A tryptophan on one of the target's helices offers its broad ring to the binder, alongside a proline in a nearby loop. The target is a bacterial DUF2132 domain-containing protein, possibly just one domain of it, and the binder is a 125-residue nanobody.

Target sequence: MYNQDPQHGITLEKMLTDLVDHFGWEELARRIPIKCFSNDPSIKSSLTFLRRTPWARAQVEQLDARMRR

Starting nanobody: QVQLVESGGGSVQAGGSLRLSCAASGRTSSLRAMAWFRQAPGKERENVAVIMLLFGNTYYAESVKGRFTISRDNAKNTVYLQMNSLKPEDTAVYYCAAFEWFDPNMGEPNDNSYWGQGTQVTVSS

Modelled complex:
Amino acid sequence: MYNQDPQHGITLEKMLTDLVDHFGWEELARRIPIKCFSNDPSIKSSLTFLRRTPWARAQVEQLDARMRR
Amino acid sequence: QVQLVESGGGSVQAGGSLRLSCAASGRTSSLRAMAWFRQAPGKERENVAVIMLLFGNTYYAESVKGRFTISRDNAKNTVYLQMNSLKPEDTAVYYCAAFEWFDPNMGEPNDNSYWGQGTQVTVSS
Repeated sequence: MYNQDPQHGITLEKMLTDLVDHFGWEELARRIPIKCFSNDPSIKSSLTFLRRTPWARAQVEQLDARMRR
Repeated sequence: QVQLVESGGGSVQAGGSLRLSCAASGRTSSLRAMAWFRQAPGKERENVAVIMLLFGNTYYAESVKGRFTISRDNAKNTVYLQMNSLKPEDTAVYYCAAFEWFDPNMGEPNDNSYWGQGTQVTVSS
């Protein structure tokens, strides 16, 4: 079945929300060291940065994929 | 507070390989990532590869994926860029960078980033 991708249909916002729920902001910042995860973190500000920053978005996507397995 | 020293640049013919090294010294315990950037004449500095120092996750720009490999020597605070299958388009000054955090000004020196002086890589056809 070609639709067994653990991230099928999942938005960046959903990925980030689930990671924050799982790890909390402090642990997430330790794993992916971007300023918006450390300084006044919020879903909104983090999405803004991630949408503009391919390497950071890739780190979020990789971590989310590992979490869903 | 952190000093970065690059080495390994030079000239090579297309299809060839080079290995860049970046040694970090000083107060390195606060570093969370190291990266390679490059700047070709008349272009903005661009990220080439990143390695997260705690967990070893990597990132590569699409233009170098499959050809370049970033790695680190855990004992020496040294990061490498193995560049294979080099193309004339890879000609640039390559900069090592180290980060406590990444921010919107990524690619420019600031209070949470450290930069080497750059090493020239020239790929002739």

Numbering runs sequentially along each chain, not by an antibody scheme. All structures and effects on binding here are computed estimates, not measurements.

The tryptophan is target W55 and the proline is target P33. At the start, binder M52 in CDR2 and F102 in CDR3 meet both, while R32 in CDR1 rests on the proline and Y59 on the tryptophan. Binder L54 and F55 lie against target R30 and R31, and binder W101 covers target I34 and K35. Each variant is built on, and compared with, the working design, meaning the best so far.

## Variant 1: M52S and N57Y

Consider M52S and N57Y, both in CDR2. Predicted affinity is about that of the working design. M52 lies against target P33, W55 and Q59, whereas the small serine only grazes Q59. Tyrosine at 57 turns a faint approach to target Q59 and Q62 into packing against Q59 and R66. Binder T58 also gains a backbone hydrogen bond to target Q62, and binder P104 meets target F49. Losses and gains may cancel, and neither mutation is kept.

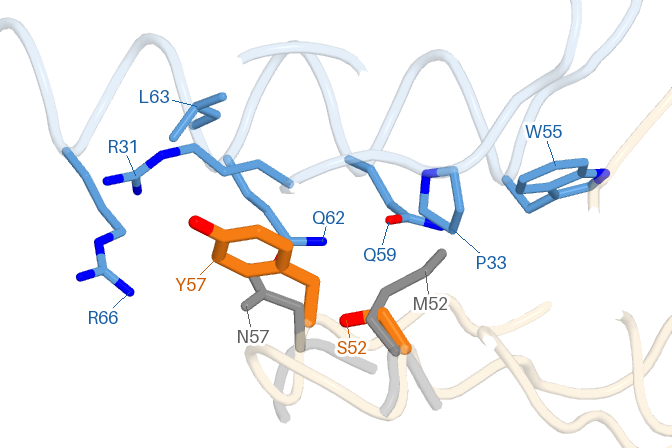
N57Y and M52S near target P33, W55, Q59 and R66, with old side chains gray, new ones orange and target residues blue. Throughout, dashed lines are the polar contacts of just the one model drawn; the text goes by what most predictions agree on, which may be fewer bonds.

## Variant 2: F55T

If the binder is given F55T, it is predicted to bind worse. The CDR2 phenylalanine rests against target R31, and with threonine the binder has no reliable placement. A short, branched side chain presumably cannot cover an arginine as a flat ring does. F55 stays.

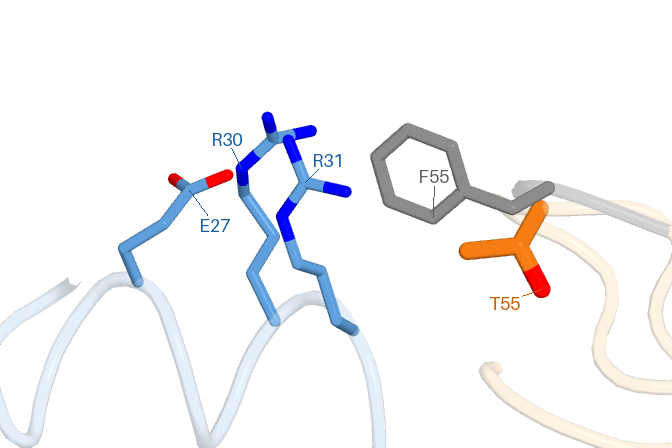
F55T laid onto the earlier design's pose, beside target E27, R30 and R31.

## Variant 3: N112D

With N112D in CDR3, the modelled complex seems more tightly bound. The asparagine has no consistent partner, but aspartate forms a salt bridge with target K35. Adding a negative charge at almost the same size plausibly suits this lysine. Binder W101 also extends its packing to target A29 and S38. N112D joins the working design.

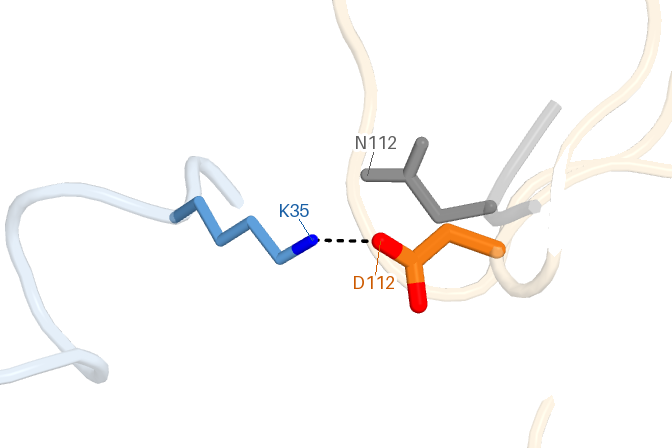
N112D next to target K35.

## Variant 4: F55W

Next is F55W, which is predicted to reduce binding. It replaces the phenylalanine against target R31 with a larger ring, and the complex no longer takes a dependable shape. Tryptophan generally pairs well with arginine, and the contacts do not explain why it falls short in this variant. It is not adopted.

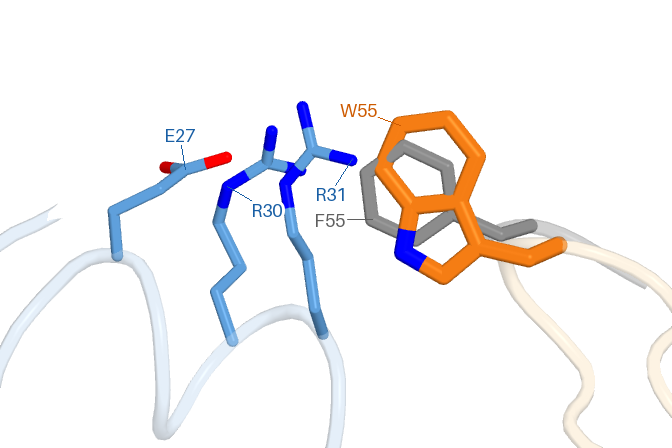
F55W beside target E27, R30 and R31.

## Variant 5: T58A and Y59K

When T58A and Y59K are introduced in CDR2, the predicted complex is far weaker. T58 only brushes target Q59, while Y59 leans on target W55. The variant's position is uncertain. Trading a ring for a positive charge near an arginine-rich surface is a plausible cause, but the two mutations are not separated. Both are dropped.

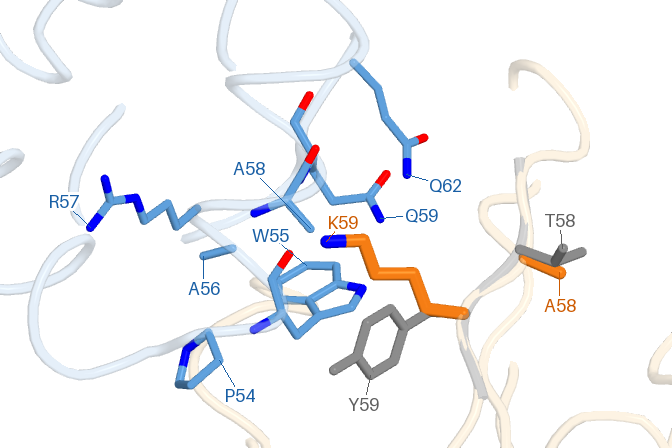
Y59K and T58A laid onto the earlier design's pose, near target P54, W55, A58 and Q59.

## Variant 6: F55V and F102Y

Consider F55V with F102Y. Predicted affinity is lowered, and no clear binding arrangement emerges. Valine removes the ring against target R31. Tyrosine adds a hydroxyl to F102, which touches target W55 and makes a backbone-to-backbone hydrogen bond with target P33. The result resembles F55T, so valine could be enough to explain it, leaving the tyrosine's effect unknown. Neither is kept.

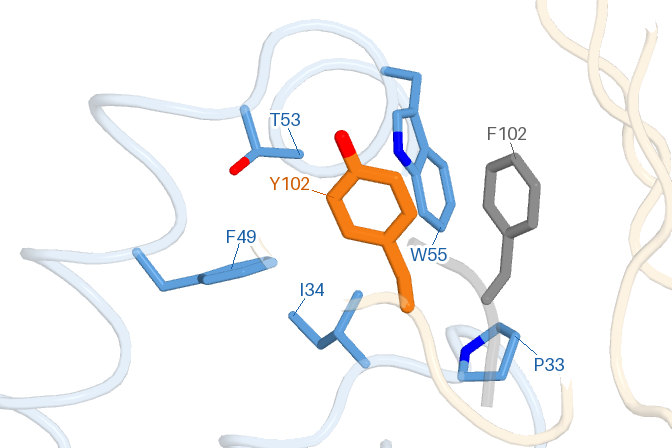
F102Y among target P33, I34, F49 and W55.

## Variant 7: R32Y, E100L, W101F and P104H

Given R32Y in CDR1 and E100L, W101F and P104H in CDR3, the binder is expected to bind far worse. In the working design, R32 contacts target P33 and E100 just skims it. W101 spreads across target A29, P33, I34, K35 and S38, and P104 meets target T53 and W55. The variant cannot be placed with confidence. Shrinking W101 is one suspect, but no single mutation can be blamed, and the set is discarded.

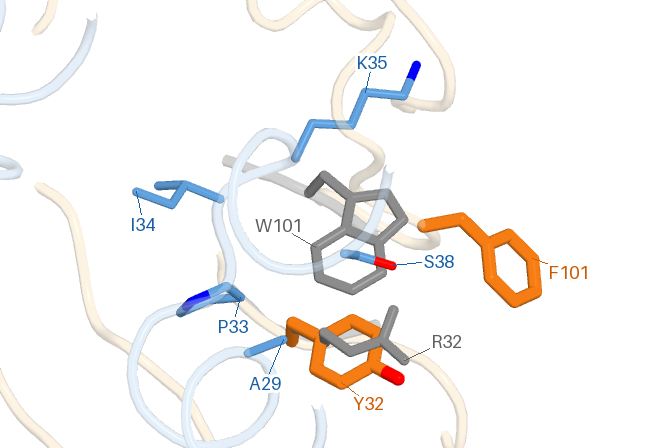
W101F and R32Y laid onto the earlier design's pose, near target A29, P33, I34, K35 and S38.

## Variant 8: Y59F and F102W

With Y59F and F102W, the modelled complex seems far more loosely bound. Both original residues touch target W55. One now loses its hydroxyl and the other grows, and the prediction finds no settled pose. Extra bulk at 102 might disturb its backbone bond to target P33, though Y59F could also contribute. The working design is unchanged.

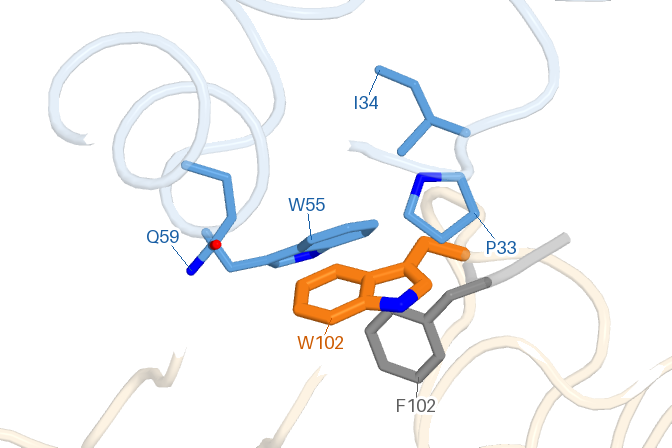
F102W near target P33, I34, W55 and Q59.

## Variant 9: W101Y

W101Y is tried alone, and the prediction is reduced binding. The tryptophan spans target A29, P33, I34, K35 and S38, whereas the tyrosine variant has no trustworthy placement. This patch appears to need the broader ring system, which also fits the earlier result that included W101F. W101 stays.

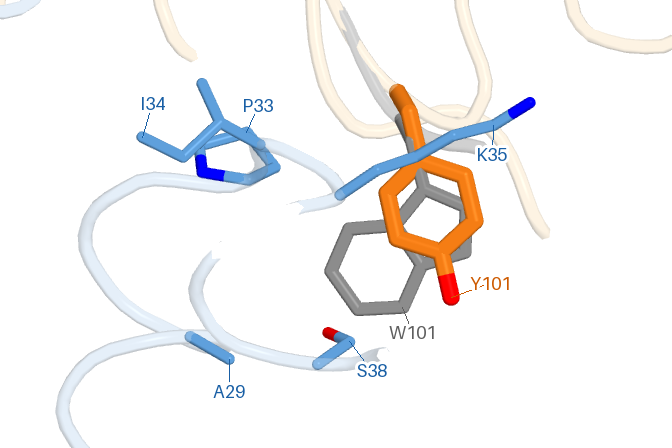
W101Y against target A29, P33, I34, K35 and S38.

## Variant 10: N57S and F102M

When N57S and F102M are introduced, predicted binding is about the same. Serine keeps the hydrogen bond that N57 now makes to target Q59. Methionine retains the backbone bond to target P33 and the contact with target W55, adding packing against P33 and I34 and a backbone bond to K35. Position 102 evidently does not require a ring.

Elsewhere, the backbone of binder T58 bonds to target Q59 and Q62, binder Y59 reaches target P54, and binder P104 leaves target W55. These shifts bring no clear benefit, so the pair is set aside.

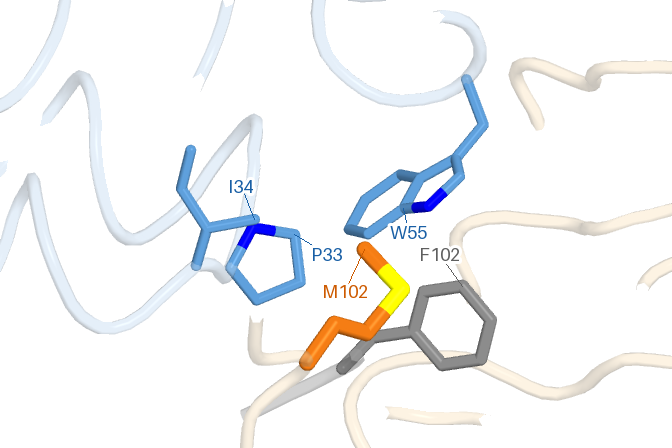
F102M near target P33, I34 and W55.

## Variant 11: F55W, N57S, F102M and M106L

Consider F55W, N57S, F102M and M106L together. Predicted affinity is raised. Where F55 simply rested on target R31, binder W55 also hydrogen-bonds to its backbone and reaches target Q62, L63 and R66. S57 bonds to target Q62 as well as Q59, and M102 keeps the backbone bond to target P33. In CDR3, L106 settles against target W55, where methionine had no lasting contact.

Binder L54 gains target R31 and the T58 backbone bonds to both glutamines, while binder V50 and P104 lose contact with target W55. F55W alone was unfavorable and the N57S and F102M pair was neutral, so the gain seems to depend on the combination or on M106L, which is never tested alone. All four are carried forward.

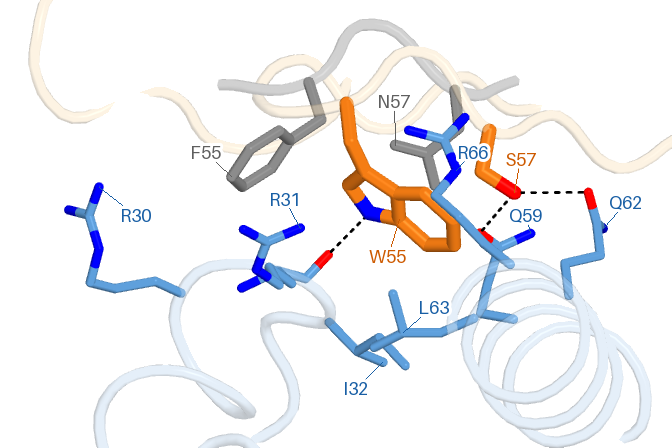
F55W and N57S near target R31, Q59, Q62, L63 and R66.

## Variant 12: Y59H

If the binder is given Y59H, it is expected to bind much as before. Tyrosine touches target P54, W55 and A58, while histidine holds only W55. The ring contact with that tryptophan may be the part that matters. Y59 is retained.

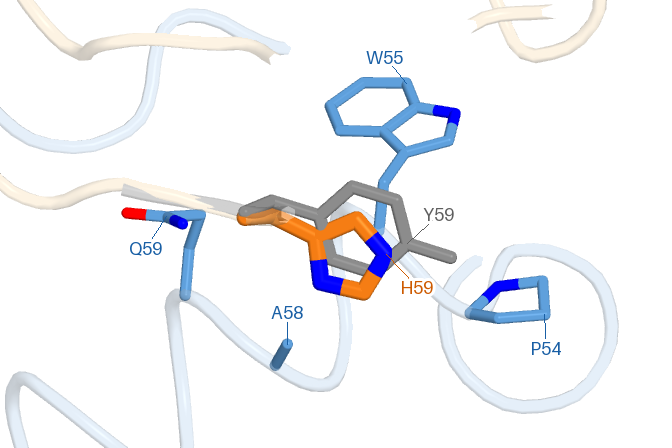
Y59H near target P54, W55 and A58.

## Variant 13: M52F and E100L

With M52F and E100L, the modelled complex seems more tightly bound. Phenylalanine meets target P33 and Q59 just as methionine does, and leucine, like glutamate, hardly reaches P33. Binder W55 gains packing against target Q59 and a backbone hydrogen bond to target R66, while binder T58 loses its bond to Q59. A stiffer side chain at 52 might steady CDR2, but the contacts do not show which mutation helps. Both enter the working design.

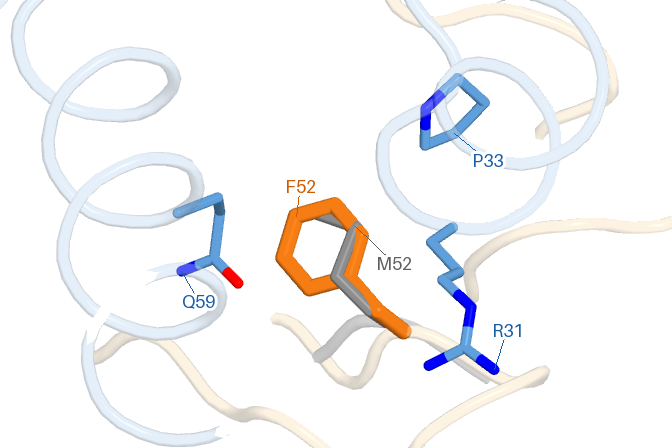
M52F near target R31, P33 and Q59.

## Variant 14: R32S and W55L

R32S and W55L come next, and are predicted to reduce binding sharply. Serine shortens the side chain resting on target P33. Leucine replaces the ring that bridges target R31 to Q59, Q62, L63 and R66, and it has no side-chain donor for the R31 backbone. The binder's placement becomes unreliable. This fits the other non-aromatic replacements at 55, although R32S may share the blame. Both are rejected.

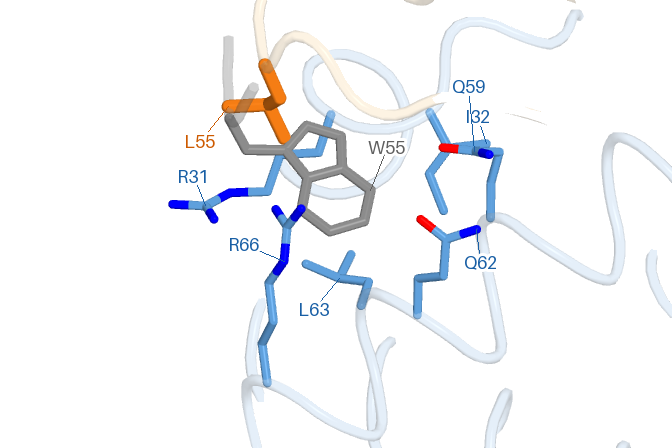
W55L among target R31, Q59, Q62, L63 and R66.

## Variant 15: P104Y

When P104Y is introduced in CDR3, the predicted complex is about as tight as before. Proline contacts target F49 and makes a backbone hydrogen bond to target W55. Tyrosine keeps F49 and reaches target R52, but gives up that bond. Backbone bonds appear from binder T58 to target Q59 and from binder M102 to target K35. The exchange seems even, and P104 stays.

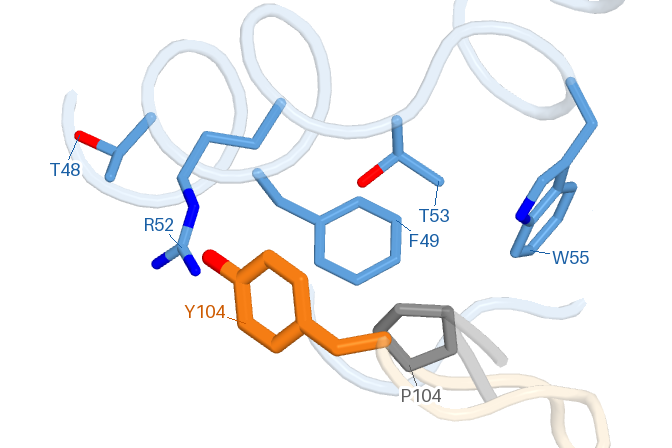
P104Y near target F49, R52 and W55.

## Variant 16: L54K

Consider L54K in CDR2. Predicted affinity is greatly lowered. Leucine lies against target R30 and R31, but lysine keeps only R30, and binder W55 loses its backbone bond to target R66. Repulsion between the lysine and the arginines is the likely reason. The mutation is dropped.

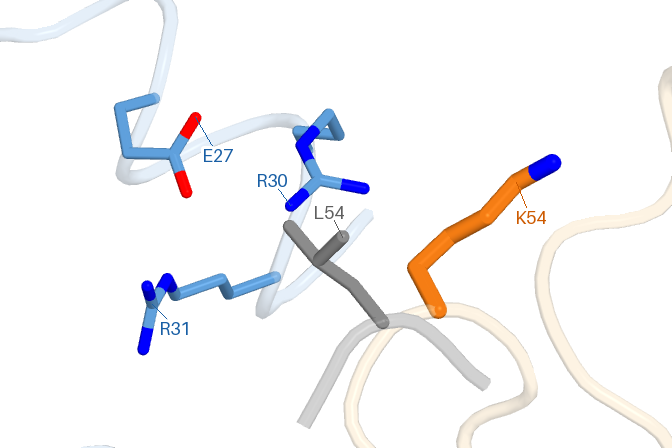
L54K beside target E27, R30 and R31.

## Variant 17: L54A

If the binder is given L54A, it is predicted to bind better. Alanine touches target R30 and R31 just as leucine does, so the contacts offer no direct explanation. A small, uncharged side chain may simply fit more easily against the arginines. L54A is kept.

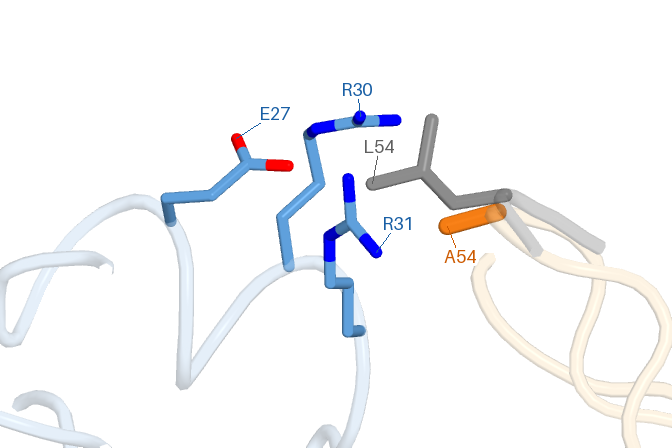
L54A beside target E27, R30 and R31.

## The final design

Variant 17 is the best overall, with a confidently modelled interface and far better predicted binding than the start. It carries M52F, L54A, F55W, N57S, E100L, F102M, M106L and N112D.

Final nanobody: QVQLVESGGGSVQAGGSLRLSCAASGRTSSLRAMAWFRQAPGKERENVAVIFLAWGSTYYAESVKGRFTISRDNAKNTVYLQMNSLKPEDTAVYYCAAFLWMDPNLGEPNDDSYWGQGTQVTVSS

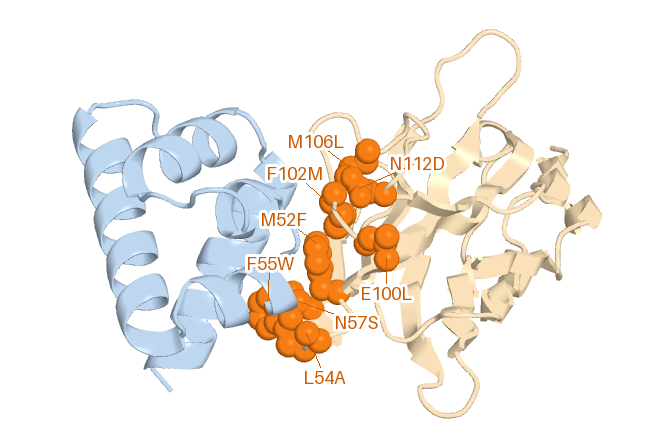
The final complex, with the target pale blue, the binder pale orange and side chains that differ from the start as orange spheres.

## What this target wants

The predictions favor nonpolar and aromatic cover around target P33 and W55, supplied by binder F52, Y59, M102 and L106, with R32 also resting on the proline and the backbone of 102 bonded to it. Binder 101 does best as tryptophan, and aspartate at 112 pairs with target K35.

Beside target R30 and R31, they favor a small neutral residue at binder 54 and an aromatic one at 55, where tryptophan succeeds only alongside other mutations. Binder S57 and the T58 backbone provide hydrogen bonds to target Q59 and Q62. Histidine at 59 and tyrosine at 104 are tolerated without gain.

The changes to avoid are a positive charge at 54, a non-aromatic residue at 55 and a smaller ring at 101. Lysine at 59 and larger rings at 102 are also suspect, though they appear only together with other mutations.